Binding a SPOR domain-containing protein from Microbulbifer

How does a small protein grip exposed beta strands where greasy and charged side chains lie side by side? This site on a SPOR domain-containing protein from Microbulbifer offers hydrophobic surface to bury, but covering it risks stripping water from polar neighbours.

Target sequence: MMADDEPEWQRIMVRGSLNTPDPVLQEVQRLEELGKVKDVVILESYPLQIWFSSDFETAQKLKSLSNKYSSSR

Starting minibinder, 75 residues: SPGTIRVSRAGLQAALERVLRNASTRGEQRRLILQIAREIIRAKRLSPKRARLFAPAFLFNMLEQIDEYLRAVRQ

Backbone model:
Amino acid sequence: MMADDEPEWQRIMVRGSLNTPDPVLQEVQRLEELGKVKDVVILESYPLQIWFSSDFETAQKLKSLSNKYSSSR
Amino acid sequence: SPGTIRVSRAGLQAALERVLRNASTRGEQRRLILQIAREIIRAKRLSPKRARLFAPAFLFNMLEQIDEYLRAVRQ
């Protein structure tokens, strides 16, 4: 069994913001450069659907960021 | 980002809607979704490593999320 030797990466989707430039997309890209996010696929919709692989902590931070820009609260 | 894959929502939505109309079984849906994946892989010239991003489980998740979004918009 080799599962516990693998990073606990999972496939996640977050929605982008309505802004240009899009701060959710920018943060995904920054985290990709740091190695915390990989395998980014963008479904070009409005807002964007941004698919990526990350650990749970990183995914939750990006979900929180996405929610911030999807809500005016 | 140079590694980012971009896929047209309108094109993918149209293709997935055709799957939903034309496939009556899960097996038929899987075959048609794999055909869509191969077309994306060829069009985007994806390496074998990145081609795995369009594995059937992932594509079915994308199908279901697009379908749920479309149902919500139409209501």

The starting binder, our first lead, lays a short strand along target residues V40 to E44 and rests its third helix against target W51. All structures and binding effects here are computed, and confirming them would take experiments.

1. Problem: In the binder's strand, V7 forms backbone hydrogen bonds with target I42 and E44 and touches target L43. What does V7->H do? Solution: Predicted binding is reduced, and no reliable pose emerges. A larger, polar ring probably suits the neighbouring leucine poorly. Valine stays.

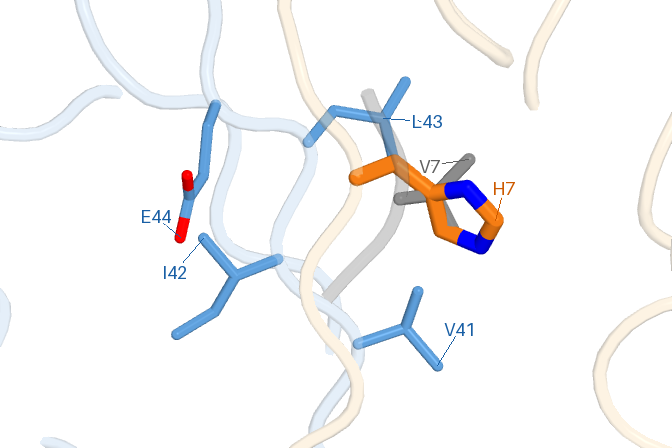
V7->H beside target V41, I42, L43 and E44, with the old side chain gray, the new one orange and target residues blue. Here and below, any dashes link polar atoms that lie close in one sampled model; the discussion ignores those that don't recur across predictions.

2. Problem: R52, in the binder's third helix, has no lasting contact with the target. Does R52->K matter? Solution: Predicted binding is essentially unchanged. Lysine keeps the positive charge and likewise finds no partner, so the current lead stands.

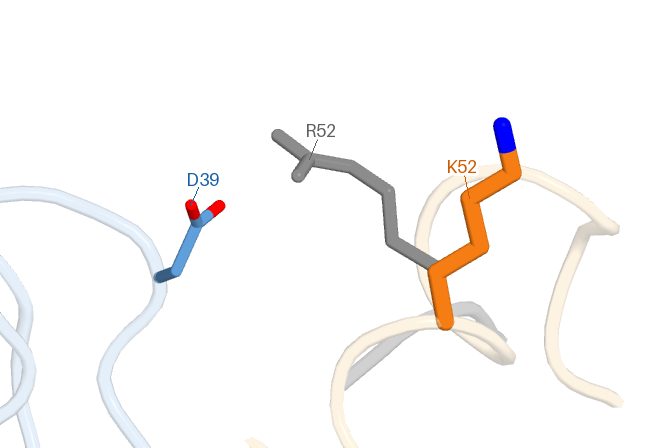
R52->K with target D39.

3. Problem: E17, in the binder's first helix, makes no stable target contact. What follows from reversing its charge with E17->R? Solution: The predicted gain is large, and this variant becomes the current lead. Arginine makes no stable contact either, but binder F58, M62 and Q65 gain contacts with target V41, Q49 and M13 respectively, while the first helix loses some packing. The new charge may suit the target's acidic residues at a distance, though no direct contact explains the result.

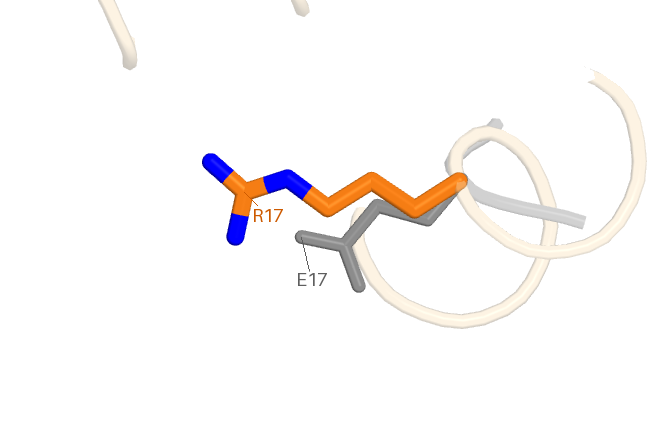
E17->R, with no target residue near enough to draw.

4. Problem: F58, in the binder's third helix, lies against target V41 and W51. How does F58->Y, adding one hydroxyl, fare? Solution: This variant is expected to be a much weaker binder, and it cannot be placed with confidence. Burying a hydroxyl among hydrophobic groups may be costly. Phenylalanine remains.

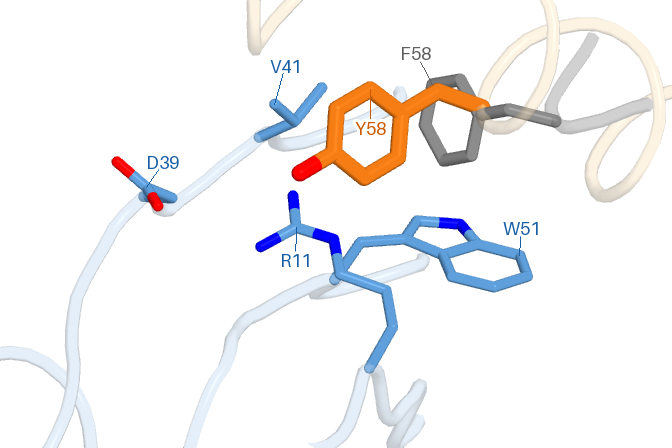
F58->Y laid onto the earlier pose, with target R11, D39, V41 and W51.

5. Problem: The binder's third helix meets target L43 through I66. What happens with the small, polar replacement I66->S? Solution: Predicted binding is improved, giving a new lead. Serine has no regular partner, and the binder shifts: its L12 gains target L43 and E44 and its A57 gains target W51, while its R9 and F54 lose packing. Removing bulk plausibly lets it settle differently.

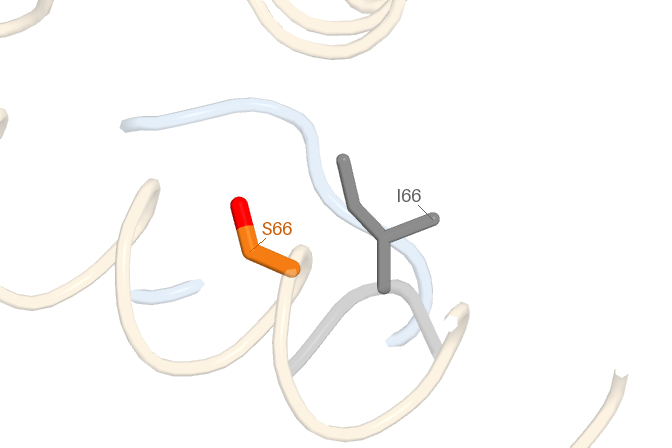
I66->S with the old binder laid onto the new pose and no target residue close enough to draw.

6. Problem: In the binder's third helix, K49 has no steady partner, while F60 covers target M13, Q49 and W51. What comes of K49->Y/F60->Y? Solution: A large predicted loss leaves the current lead in place. Binder Y49 touches and hydrogen-bonds to target D39, but binder Y60 holds none of the old ring's contacts. That may be the cause, although neither substitution is tested alone.

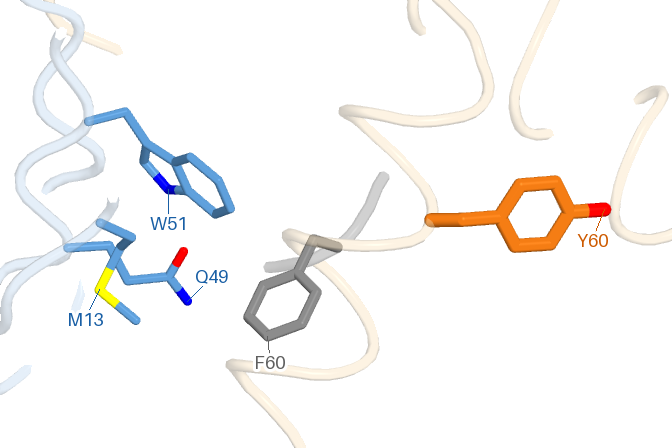
F60->Y with target M13, Q49 and W51.

7. Problem: A14 sits in the binder's first helix without engaging the target. What would you expect from A14->P? Solution: Predicted binding is greatly reduced, so alanine stays. Proline makes no steady contact either, yet the pose moves, parting binder L12 from target E44 and binder A57 from target W51. Lacking a backbone amide hydrogen, proline probably distorts the helix.

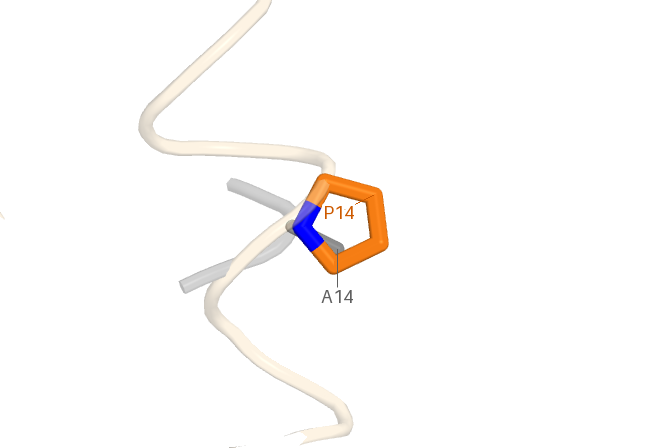
A14->P with the old binder laid onto the new pose and no target residue within drawing range.

8. Problem: Binder strand residue I5 pairs its backbone with target V40 and I42 and leans on target V41. How does the larger I5->W compare? Solution: It brings a large predicted loss and no dependable pose. The indole may be too bulky to let the strands pair. Isoleucine is retained.

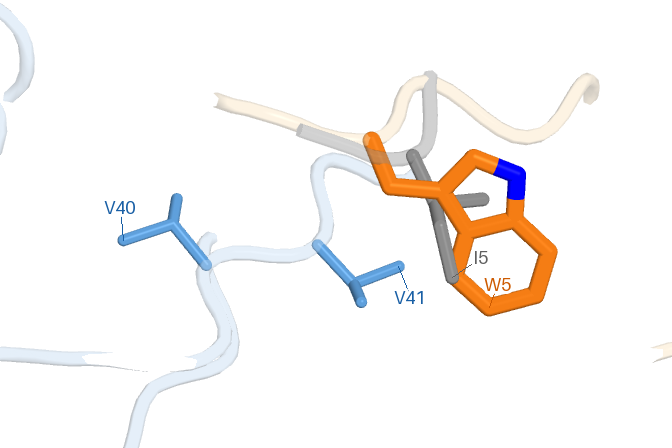
I5->W with target V40 and V41.

9. Problem: From the binder's third helix, E64 forms a salt bridge with target R15 and a hydrogen bond with target Q49. What does E64->F do? Solution: A far weaker binder is expected, and glutamate stays. Both interactions vanish and the pose shifts. New contacts elsewhere, including binder N61 against target W51, apparently cannot replace the carboxylate.

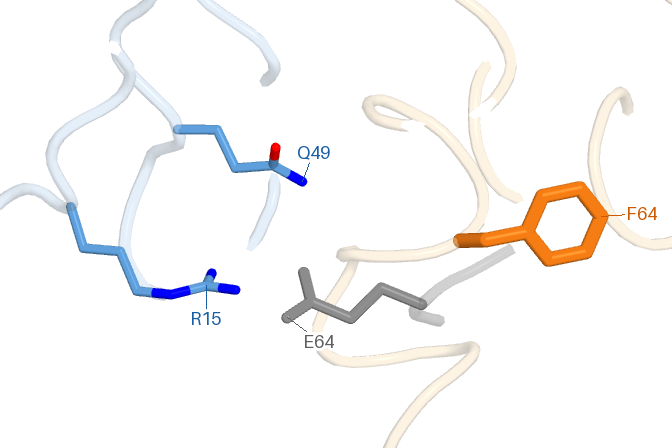
E64->F with target R15 and Q49.

10. Problem: Small A57, in the binder's third helix, touches target W51. What if it grows through A57->F? Solution: Predicted binding is reduced, and the current lead holds. The ring reaches target R11, V41 and W51, and binder N61 gains a hydrogen bond to target Q49. These added contacts do not explain the loss; perhaps the rigid ring fits awkwardly.

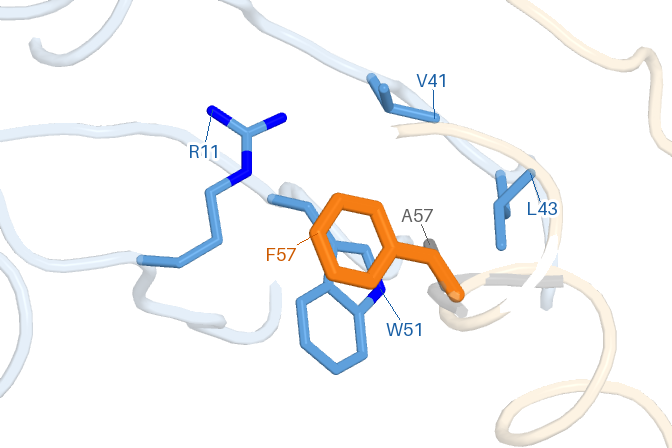
A57->F with target R11, V41, L43 and W51.

11. Problem: R6, on the binder's strand, lies along target I42 and E44 and forms a salt bridge with the latter. How does R6->I fare? Solution: The predicted loss is large, so arginine remains. Isoleucine keeps only the packing against target E44, and in the shifted pose binder F60 leaves target Q49 and W51. The charge pair likely helps anchor the binder.

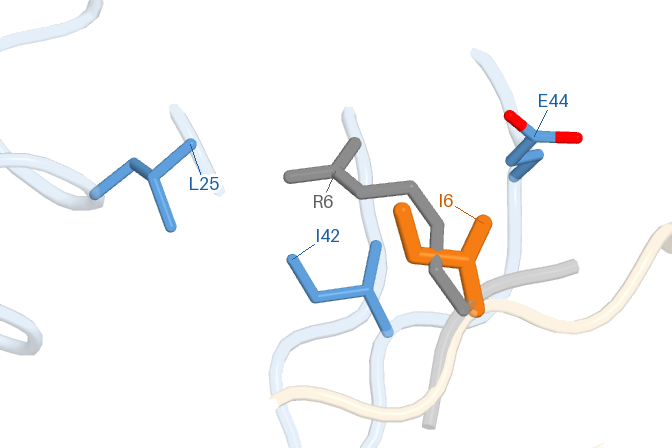
R6->I with target L25, I42 and E44.

12. Problem: Return to binder A57, resting on target W51. What does A57->M bring? Solution: Predicted binding is about the same, and alanine is kept. Methionine reaches target R11, V41 and W51, just as phenylalanine does. Its flexibility may make the bulk tolerable, but the extra contacts give no evident advantage.

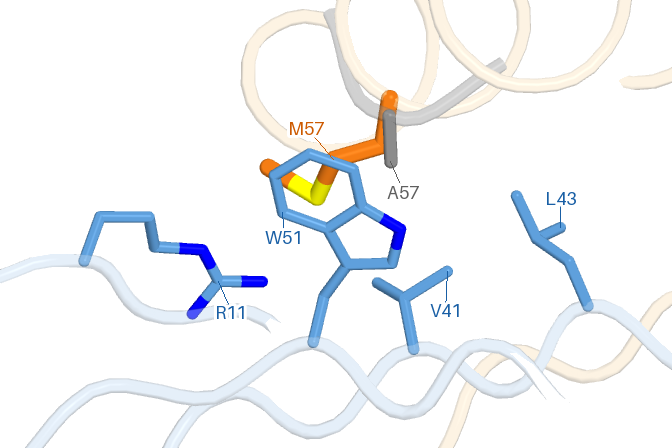
A57->M with target R11, V41, L43 and W51.

13. Problem: In the binder's third helix, L53 contacts target R11 and D39, while S66 has no steady partner. What results from L53->S/S66->V? Solution: The variant is expected to be a stronger binder and becomes the current lead. Binder S53 makes a backbone hydrogen bond with target R11, and binder V66 stays unengaged. Binder K49 gains a salt bridge to target D39, and binder N61 a hydrogen bond to target Q49. Serine may suit this charged corner better than leucine, but the two substitutions cannot be credited separately.

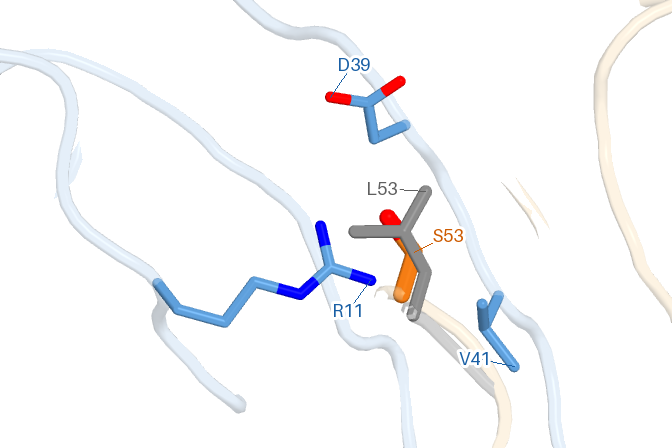
L53->S with target R11, D39 and V41.

14. Problem: On the binder's third helix, F58 now only grazes target L43, while E64 still holds target R15 and Q49. What about F58->D/E64->H? Solution: Predicted binding is sharply reduced, with no trustworthy pose, and neither substitution is kept. Charging a hydrophobic position and removing a salt-bridging carboxylate could both contribute.

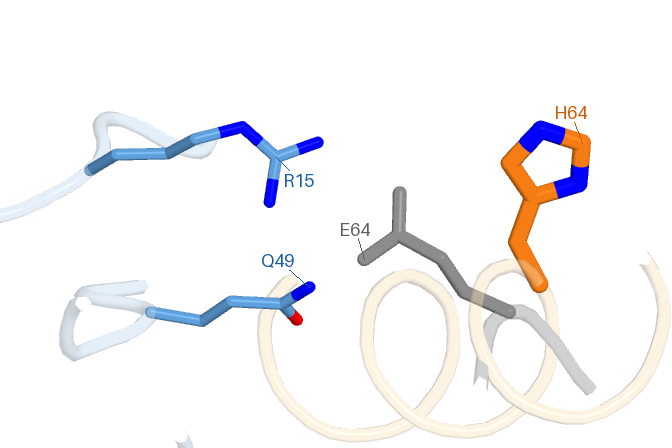
E64->H laid onto the earlier pose, with target R15 and Q49.

15. Problem: A43, in the binder's second helix, has no lasting target contact, whereas binder F60 spans target M13, Q49 and W51. Where does A43->E/F60->A land? Solution: Predicted binding is roughly unchanged, and the current lead stands. Binder A60 touches only target W51, and binder E43 finds no partner. The ring may be dispensable, unless the glutamate offsets its removal.

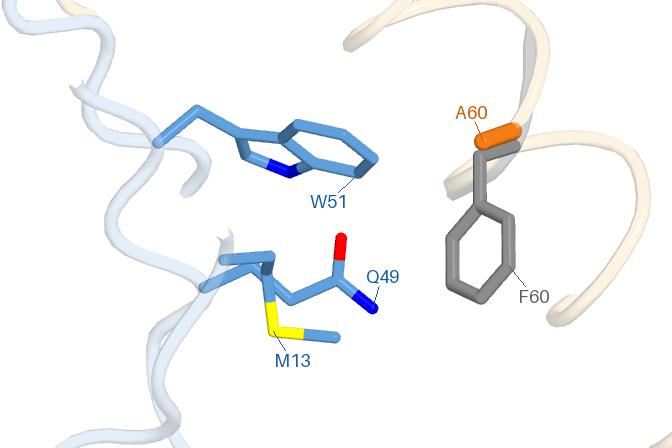
F60->A with target M13, Q49 and W51.

16. Problem: Binder I5 pairs with target V40 and I42 and touches target V41, while binder loop residue S8 just brushes target E44. What does I5->K/S8->K do? Solution: There is a large predicted loss and no confident placement, so both are discarded. Lysine may serve the strand less well than a branched hydrophobic residue, though the loop substitution could matter as much.

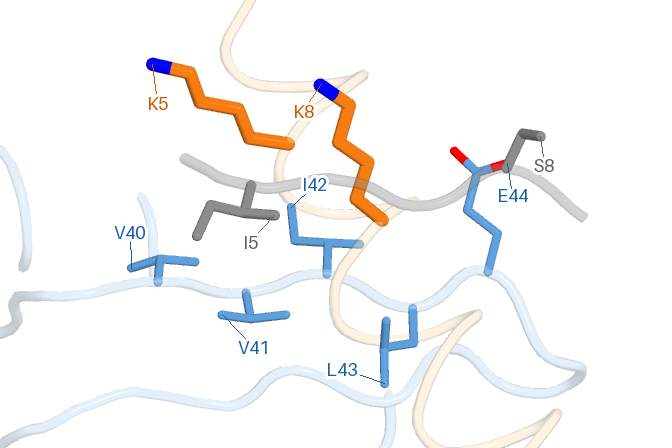
I5->K/S8->K laid onto the earlier pose, with target V40, V41, I42, L43 and E44.

17. Problem: Binder R6 touches target I42 and forms its salt bridge with target E44, while L12, in the binder's first helix, covers target L43, E44 and S45. How does R6->F/L12->Q compare? Solution: It is expected to bind far more weakly, and the current lead stays. Binder F6 retains the packing without the salt bridge. Binder Q12 touches target L43 and hydrogen-bonds to the backbone of target E44. The missing charge pair is a plausible cause, as with R6->I, but glutamine may contribute.

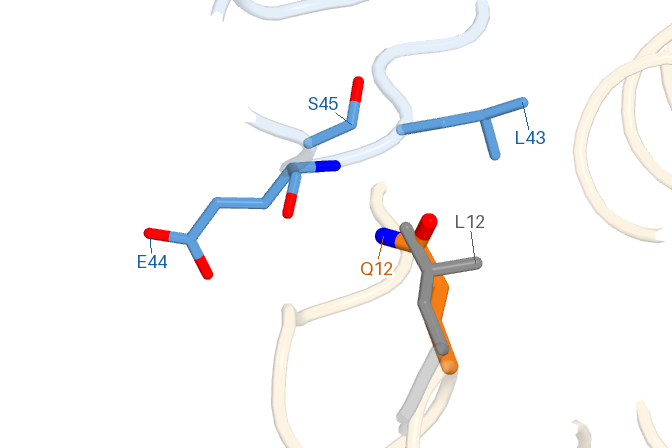
L12->Q with target L43, E44 and S45.

18. Problem: S8 links the binder's strand to its first helix and makes only glancing contact with target E44. What follows from S8->H? Solution: Predicted binding is greatly reduced, with no reliable pose, and serine stays. So light a contact hardly explains this; a small serine may help shape the turn into the helix.

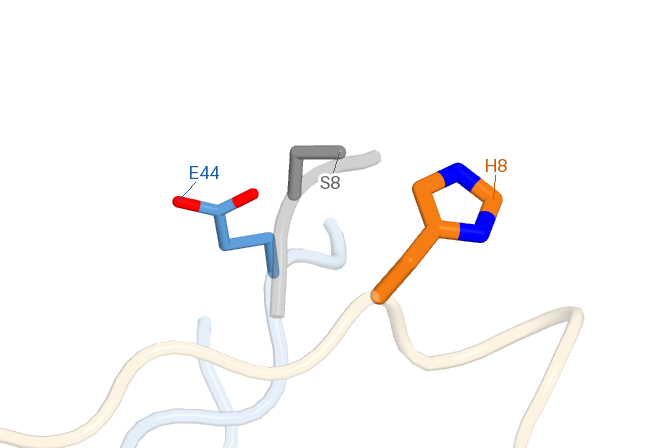
S8->H with target E44.

The best design overall is variant 13, which carries E17->R/L53->S/I66->V relative to the start. It is expected to be a much stronger binder than the start, and its interface is modelled with confidence.

Final sequence: SPGTIRVSRAGLQAALRRVLRNASTRGEQRRLILQIAREIIRAKRLSPKRARSFAPAFLFNMLEQVDEYLRAVRQ

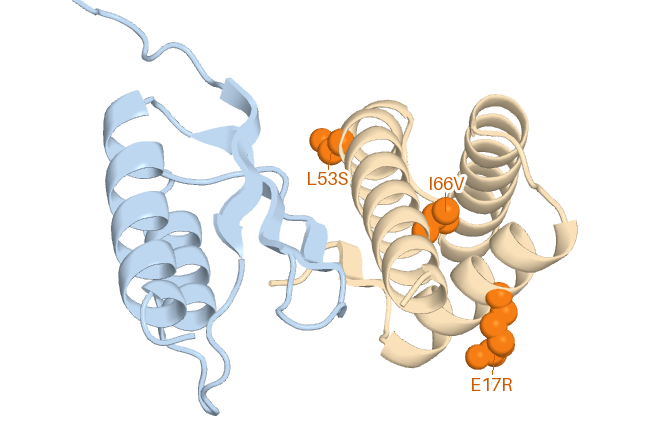
The final complex, with the target pale blue, the binder pale orange and side chains that differ from the start as orange spheres.

What, then, does this target want? The predictions favor a binder strand paired with target V40 to E44, with branched hydrophobic residues at binder positions 5 and 7 and serine just beyond at 8. They favor salt bridges from binder R6 to target E44 and from binder E64 to target R15. In the best model, binder L12 covers target L43, binder A57 and F60 meet target W51, and binder S53 and K49 make polar contacts with target R11 and D39 respectively. Alanine or methionine serves at binder position 57, and the ring at 60 may be optional.

Binder positions with little direct contact also count: the predictions prefer arginine at 17, phenylalanine at 58 and something smaller than isoleucine at 66. They disfavor bulky rings at 5, 7, 8 or 57, proline within the first helix, and trading the charged side chains at 6 or 64 for hydrophobic ones.